# Nanobody designs against Acinetobacter baumannii peroxide stress protein YaaA

Target sequence: YSSNMYGDEIYLCNKADEYYKSVNEKKIKAEIVKPVFLDQKNGKYKVISFYAKKARGLMARFIIENQLNKAEDIKAFNTEGYYFDADNSSAKELVFKRDEQ

Starting nanobody, numbered sequentially: QVQLVESGGGLVQPGGSLRLSCAASGFTFGAYYMYWVRQAPGKGPEWLSHMFRSGSGKKYTDSVKGRFTISRDNAKNTLYLQMNSLKPDDTAVYYCVAFENGRHRREYWGQGTQVTVSS

Predicted structure:
Amino acid sequence: YSSNMYGDEIYLCNKADEYYKSVNEKKIKAEIVKPVFLDQKNGKYKVISFYAKKARGLMARFIIENQLNKAEDIKAFNTEGYYFDADNSSAKELVFKRDEQ
Amino acid sequence: QVQLVESGGGLVQPGGSLRLSCAASGFTFGAYYMYWVRQAPGKGPEWLSHMFRSGSGKKYTDSVKGRFTISRDNAKNTLYLQMNSLKPDDTAVYYCVAFENGRHRREYWGQGTQVTVSS
């Protein structure tokens, strides 16, 4: 219950804040972040739409299973070979990379 | 150089309490996830509890839920496991583990601390 995804953004909130979000969006106390998933192809990191869509699903599962409600903690996401790229991330945009096989 | 040092183990009677500490040093600020594992004699390692850097995302295995509490003091870079209502089945070596996420993912282990629950 700690978050939902709306398009390419994640709303991180506790159980009570999720209830307020479904009833009154103007009173939502949520941390909003955009995860960006890059896959390496031919030595270059880029968004590959099919993989990015799957990665957003994996991220949503990671957040729900661990009841996460802070952007700092989703930086621990490393499912299916993704890792956090601190150098190219910001407070609101979290970049995750996966190296090619 | 990363080091994890567990302390607070010892001999305690059934129903007693212990608080384990794990002092971490040599980290950059990249440790996003820490957890406790125990290994009883003749058994494989058992994950007990984890927590994320911010204090959210606490989880417990069923056998310790309600009895053990994980916590963290980021100013001291120390992880804790408060163990209450201890049972003989809790006898084990307890390990602290830290996970550092990044391209070169690393998992660091302490040397362990013995907990013995006996009459």
């Amino acid at each position: 219950y700690s978050s939902n995804m709306y398009g390419d953004e994640i709303y991180l909130c506790n159980k009570a804040d999720e209830y307020y979000k479904s009833v009154n969006e103007k009173k939502i106390k949520a941390e909003i972040v955009k995860p960006v998933f890059l896959d390496q192809k031919n030595g270059k990191y880029k968004v590959i739409s099919f993989y990015a869509k799957k990665a957003r699903g994996l991220m949503a599962r990671f957040i729900i299973e661990n009841q996460l409600n802070k952007a700092e903690d989703i930086k621990a996401f490393n499912t299916e070979g993704y890792y956090f790229d601190a150098d190219n991330s910001s407070a609101k945009e979290l970049v995750f990379k996966r190296d090619e096989q | 150089q990363v080091q994890l040092v567990e302390s607070g183990g010892g001999l305690v009677q059934p129903g007693g309490s212990l608080r384990l500490s794990c002092a971490a040093s040599g980290f950059t600020f990249g440790a996003y996830y820490m957890y406790w594992v125990r290994q009883a004699p003749g058994k494989g390692p058992e994950w007990l509890s984890h927590m994320f850097r911010s204090g959210s995302g606490k989880k417990y295995t069923d056998s310790v839920k309600g009895r053990f509490t994980i916590s963290r003091d980021n100013a001291k870079n120390t992880l804790y496991l408060q163990m209450n209502s201890l049972k003989p089945d809790d006898t084990a070596v307890y390990y602290c583990v830290a996970f550092e996420n990044g391209r070169h993912r690393r998992e660091y282990w302490g040397q362990g601390t013995q907990v013995t629950v006996s009459s």

Binding was never measured, and all structures and outcomes described here are computed predictions.

## Design 1: S56->D/F99->I

S56->D/F99->I was predicted to bind far worse than the starting nanobody, which remained the template. In the binder, S56 of CDR2 had hydrogen-bonded to target D73, and F99 of CDR3 had packed against target N78. The variant could not be placed reliably, and neither substitution could be singled out.

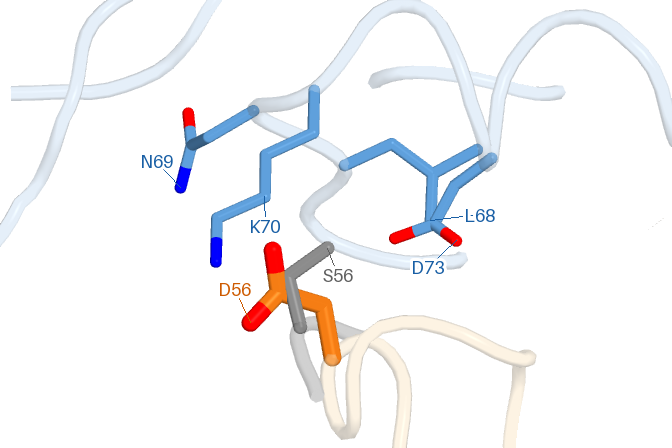
S56->D near target K70 and D73, with the old side chain in gray, the new one in orange and target residues in blue. Dashes in these pictures mark polar contacts in a single prediction; some don't hold up in repeat predictions, and the text doesn't count them.

## Design 2: G57->Y/N101->T/G102->N

With G57->Y/N101->T/G102->N, the modelled interface deteriorated severely and no dependable pose emerged. Both glycines had only grazed the target, whereas binder N101 had hydrogen-bonded to the backbone of target K75 and F77 and packed on A76. A shorter, branched threonine may have missed those bonds, although crowding at either former glycine was also possible.

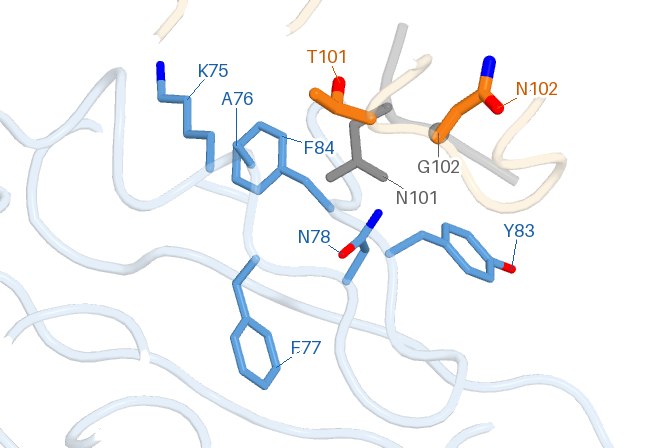
N101->T/G102->N beside target K75 to N78, Y83 and F84.

## Design 3: F52->P/G102->M/R105->L

F52->P/G102->M/R105->L ranked far worse, leaving the binding mode uncertain. Binder F52 in CDR2 had rested against target F62, N66, L68, D73 and A76, a largely helical patch that proline would be too small to cover. Leucine also could not reproduce the hydrogen bond from binder R105 to the target N78 backbone.

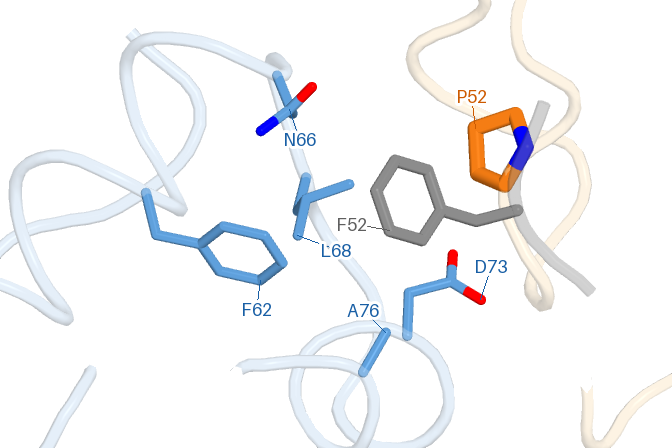
F52->P laid onto the template's pose, among target F62, N66, L68, D73 and A76.

## Design 4: F52->L/R53->H/R105->Y

A large predicted loss followed F52->L/R53->H/R105->Y, again without a trustworthy pose. The binder gave up the F52 ring, the R53 salt bridge to target E72 and the arginine that had reached the target N78 backbone. Any of these could have contributed.

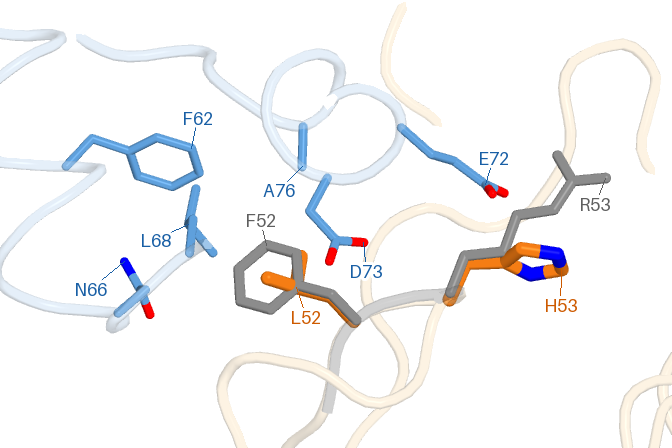
F52->L/R53->H facing target F62, L68, E72 and D73.

## Design 5: Y32->F/R53->M/S56->D

Y32->F/R53->M/S56->D was predicted to bind better and became the template. Binder M53 lost the salt bridge to target E72 but packed on E72 and A76, keeping its backbone hydrogen bond to D73. Binder D56 traded serine's hydrogen bond to target D73 for a salt bridge with K70, despite the like charge of D73 nearby. In CDR1, F32 no longer rested on target K75 and A76, and elsewhere binder H50 lost its hydrogen bond to target N66.

The new charge pair and packing may have outweighed these losses. Since D56 was accommodated here, the result of design 1 probably involved F99->I.

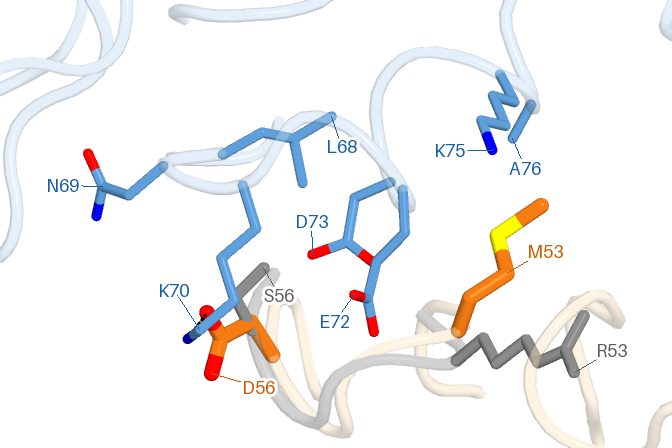
R53->M/S56->D alongside target K70, E72, D73 and A76.

## Design 6: D56->Y/G102->I

D56->Y/G102->I was predicted to be damaging and was dropped. Binder Y56 packed on target K70 but could not form a salt bridge, while I102, like glycine, only brushed target Y83 and F84. Binder H50 regained its bond to target N66, and binder N101 made a backbone hydrogen bond with target F84, but M53 left target A76. The missing charge pair was a plausible cause.

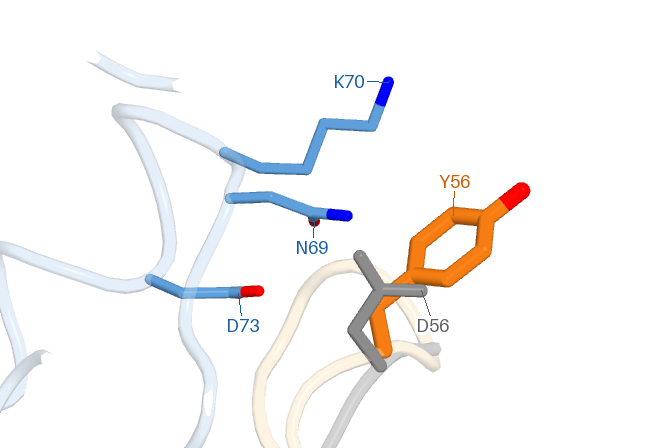
D56->Y next to target N69, K70 and D73.

## Design 7: G102->R

G102->R made no appreciable difference to the ranking, so the template stayed. The arginine lay loosely by target Y83, F84 and A86, and binder M53 picked up packing on target K75. This CDR3 position apparently had room for a long side chain but little to offer it.

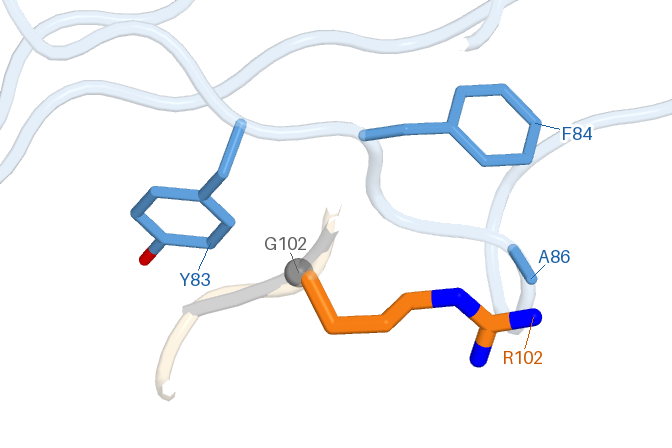
G102->R near target Y83, F84 and A86.

## Design 8: M53->P/G57->S/G102->V

The modelled interface improved with M53->P/G57->S/G102->V, which was adopted as the template. Binder S57 hydrogen-bonded to the backbone of target N66, which glycine had merely skimmed. P53 packed on target E72 and D73, giving up methionine's contact with A76 and, having no amide hydrogen, the backbone bond to D73. V102 stayed peripheral, while binder D56 added packing on target K70 and binder N101 formed a backbone bond with target F84.

The serine hydroxyl and a stiffer CDR2 may both have helped, but their effects were not separated.

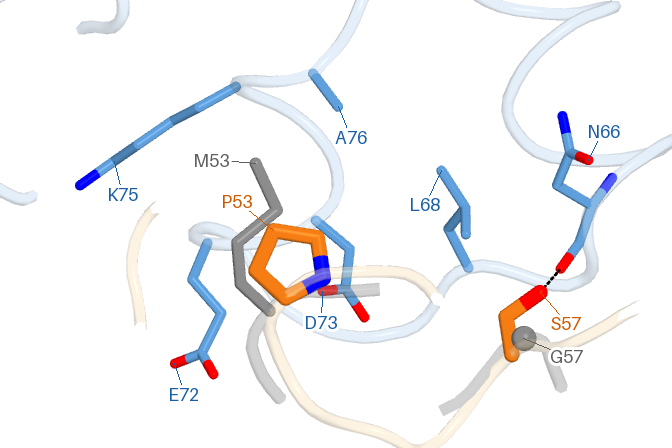
M53->P/G57->S beside target N66, L68, E72 and D73.

## Design 9: S54->P

S54->P alone was predicted to bind far worse, and no credible complex was obtained. Binder S54 had packed on target E72 and hydrogen-bonded to D73 through both backbone and side chain. Proline has neither an amide hydrogen nor a hydroxyl to offer that carboxylate, which probably explained the loss.

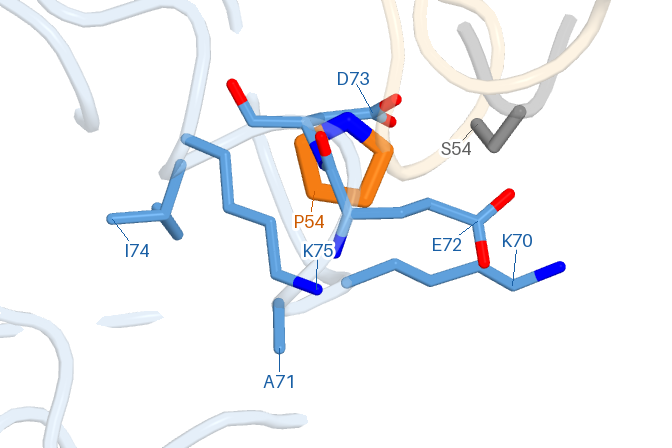
S54->P laid onto the template's pose, by target K70 to K75.

## Design 10: N101->Q

N101->Q caused a large predicted loss, with no reliable placement. Binder N101 had hydrogen-bonded to the backbone of target K75 and F77, packed on A76, N78 and Y83, and paired backbone to backbone with F84. Glutamine carries the same amide one methylene further out, so this site seemed to demand an exact side-chain length.

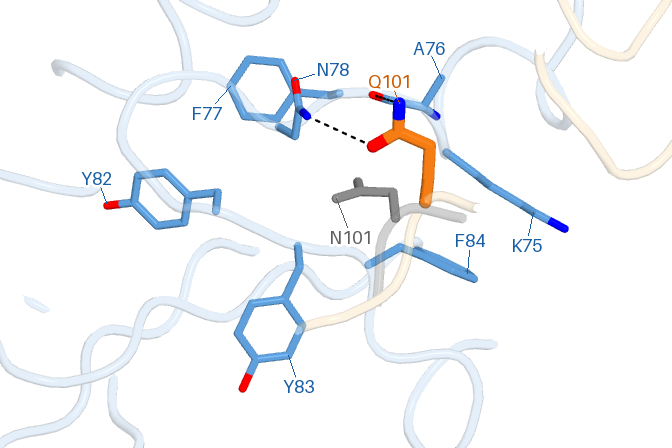
N101->Q among target K75 to N78 and Y82 to F84.

## Design 11: F52->L

F52->L ranked worse and was not kept. Leucine still packed on target N66, L68 and D73 but no longer reached F62 or A76. Binder H50, S57 and R105 gained hydrogen bonds to target N66, D73 and the N78 backbone, respectively, while binder K59 lost its bond to N66. The added polar contacts apparently could not make up for the ring's broader coverage.

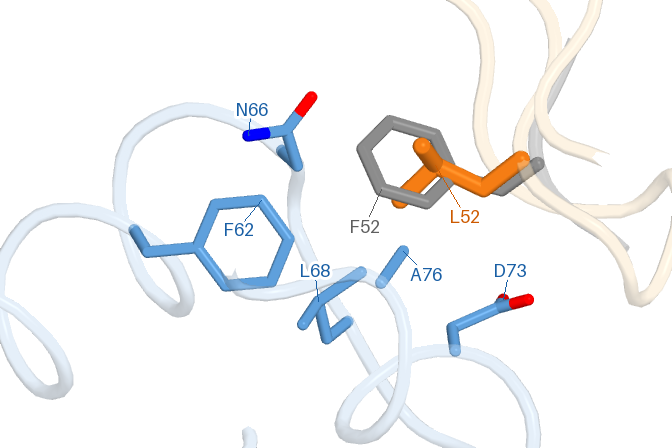
F52->L against target F62, N66, L68, D73 and A76.

## Design 12: F52->W/D56->T/R105->L

F52->W/D56->T/R105->L was predicted to be severely damaging, and the pose became uncertain. Tryptophan may have been too bulky for the site of binder F52, and threonine could not keep the D56 salt bridge to target K70. Binder R105 had only a glancing contact with target N78 in this template, making it a less obvious cause.

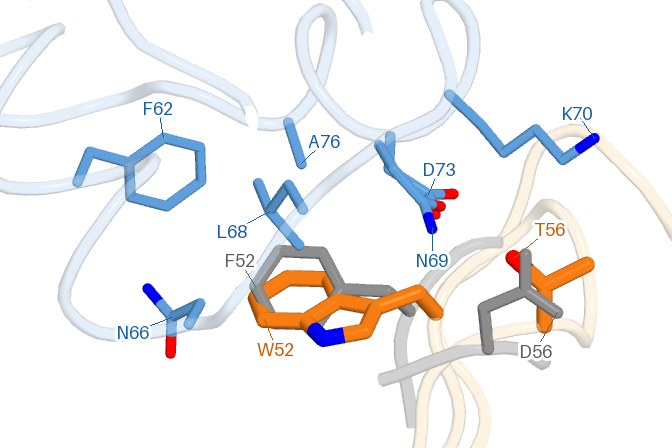
F52->W/D56->T near target F62, L68, K70 and D73.

## Design 13: E100->R

E100->R gave a predicted gain and became the template. The CDR3 glutamate had made no lasting target contact, and arginine only brushed target F84 and A86. Neighbouring binder N101 exchanged its hydrogen bond to the target K75 backbone for one to the Y82 backbone, and binder F99 stopped packing on target N78. The charge reversal may have helped seat the loop, but the contacts gave no clear explanation.

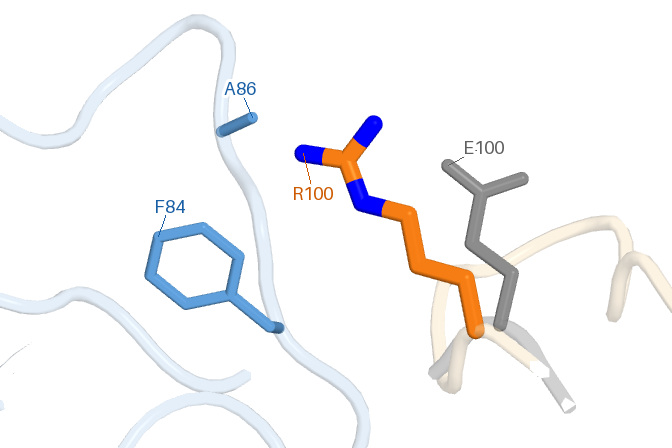
E100->R near target F84 and A86.

## Design 14: D56->Y/K59->T

D56->Y/K59->T ranked far worse and was set aside. Binder Y56 again replaced the salt bridge to target K70 with packing. Binder K59 had hydrogen-bonded to target N66 and the E65 backbone, whereas the shorter threonine made no stable contact. Losing polar anchors at both positions probably outweighed the new packing of binder Y33 on target A76.

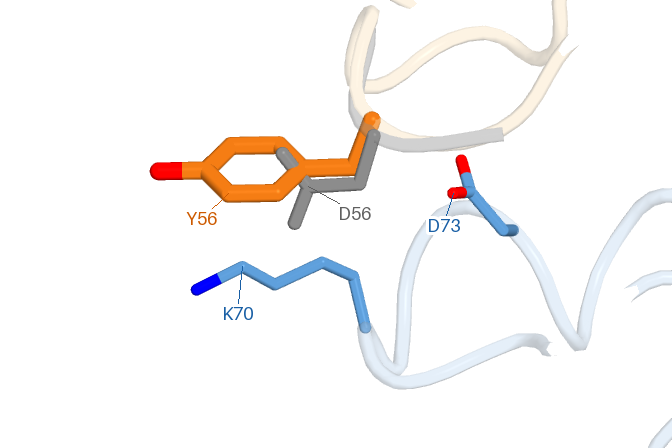
D56->Y beside target K70 and D73.

## Design 15: G30->S/K58->A/H104->G

G30->S/K58->A/H104->G was predicted to bind worse, leaving the template unchanged. Binder position 30 in CDR1 only grazed target E72 before and after, and positions 58 and 104 had no persistent target contact in either form. Binder R103 even gained a hydrogen bond to target Y45, so the contacts did not account for the loss.

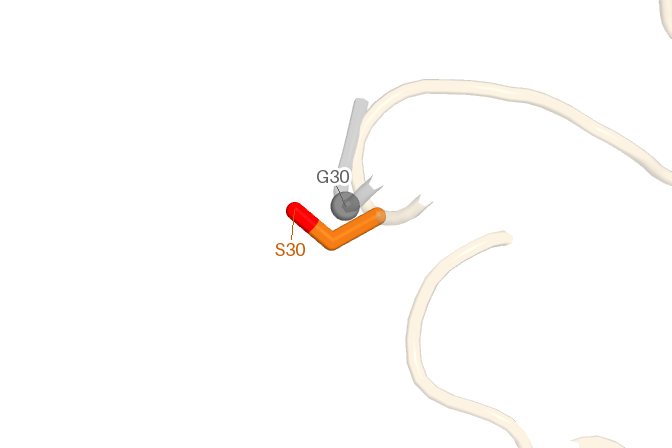
G30->S, with no target residue close enough to draw.

## Design 16: G30->S

On its own, G30->S was predicted to be tolerated, ranking about level with the template, which was retained. Serine had the same marginal contact with target E72 as glycine. This pointed to K58->A, H104->G or both in design 15, perhaps acting through loop shape or charge.

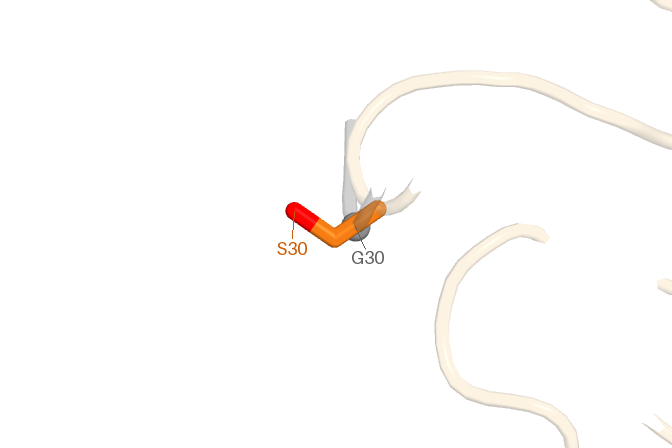
G30->S as a single substitution, with no target residue near enough to show.

## Design 17: S57->D/R100->D

The modelled interface deteriorated sharply with S57->D/R100->D, and no convincing pose remained. Aspartate lacks the hydroxyl with which binder S57 had bonded to the target N66 backbone, and it put another negative charge beside binder D56. R100->D also restored the charge removed in design 13. Either change could have been costly.

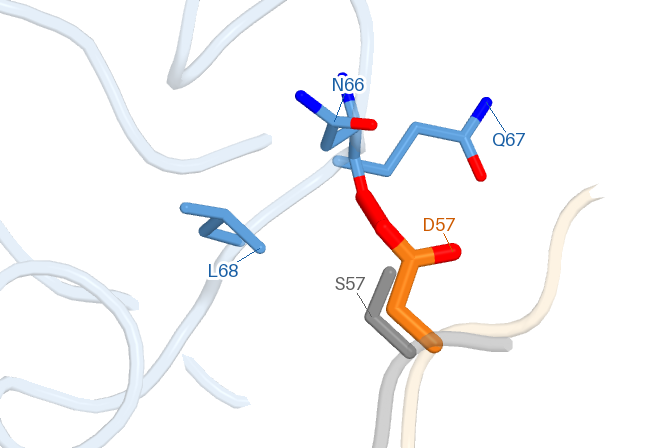
S57->D next to target N66, Q67 and L68.

## Design 18: F52->W/S54->H/N101->R

F52->W/S54->H/N101->R ranked far worse and could not be positioned with confidence. It enlarged the binder's F52 on the target F62/L68 patch, S54 at target D73, and N101 against the backbone of target F77 and Y82. Each position had already proved sensitive to a single substitution, and the larger side chains probably did not fit.

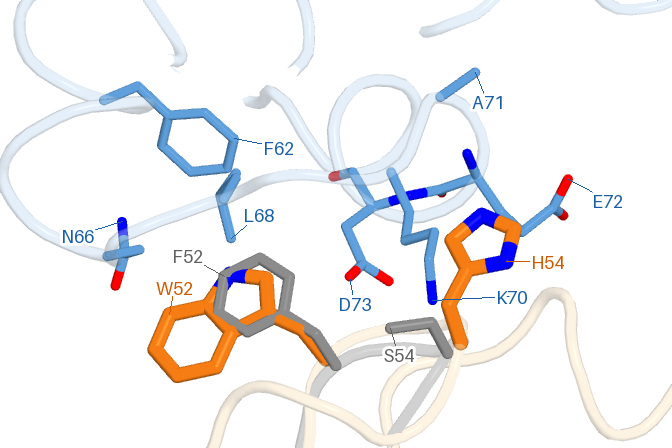
F52->W/S54->H laid onto the template's pose, facing target F62, L68, K70 and D73.

## Design 19: A31->D/Y33->M

A31->D/Y33->M was predicted to be advantageous and was carried forward. In CDR1, M33 packed on target A76, where the template's tyrosine had made no consistent contact. D31 lost alanine's faint contact with target E72 and formed no stable replacement. Flexible methionine settling against the small nonpolar A76 was the likelier source of the gain, although it was not tested alone.

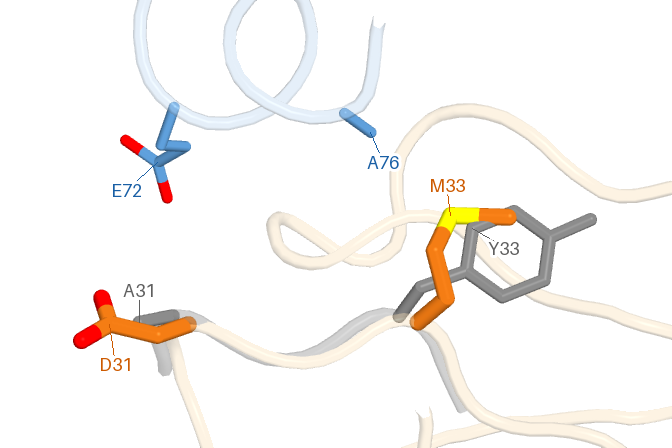
A31->D/Y33->M near target E72 and A76.

## Final design

Design 19 was the best overall, with a confidently modelled interface, and was predicted to bind far better than the starting nanobody. It carried A31->D/Y32->F/Y33->M/R53->P/S56->D/G57->S/E100->R/G102->V.

Final sequence: QVQLVESGGGLVQPGGSLRLSCAASGFTFGDFMMYWVRQAPGKGPEWLSHMFPSGDSKKYTDSVKGRFTISRDNAKNTLYLQMNSLKPDDTAVYYCVAFRNVRHRREYWGQGTQVTVSS

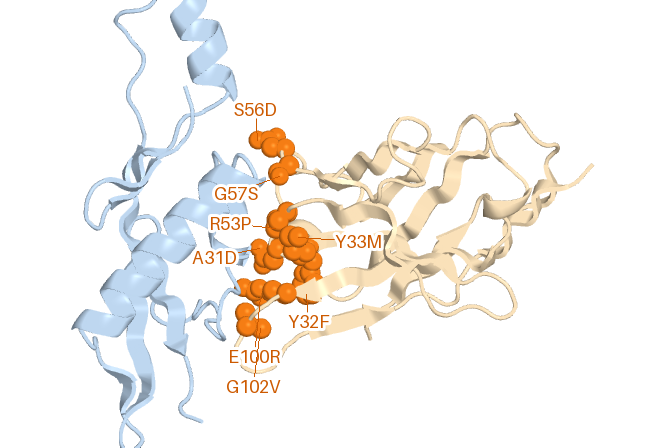
The whole final complex, with the target in pale blue, the binder in pale orange and side chains that differ from the start as orange spheres.

## What the predictions favored

The clearest preferences were for binder F52 on the target patch around F62, L68 and A76, binder S54 donating hydrogen bonds to target D73, and binder N101 against the target backbone at F77, Y82 and F84. A single substitution at each was predicted to weaken binding, even when chemically conservative.

Around this core, the better-ranked binders had an acid at 56 for target K70, serine at 57 and lysine at 59 for target N66, proline at 53 against target D73, and methionine at 33 on target A76. The support for these came from combined substitutions. Arginine was favored over glutamate at binder 100, and position 102 accepted varied side chains. Binder R103, never substituted, packed on target Y83 and formed a salt bridge with D99.

The predictions argued against resizing binder F52 or N101, removing the hydrogen-bond donors at 54, or giving up the charge pair with target K70. Replacing binder F99, or K58 and H104 together, also looked risky despite their limited target contact.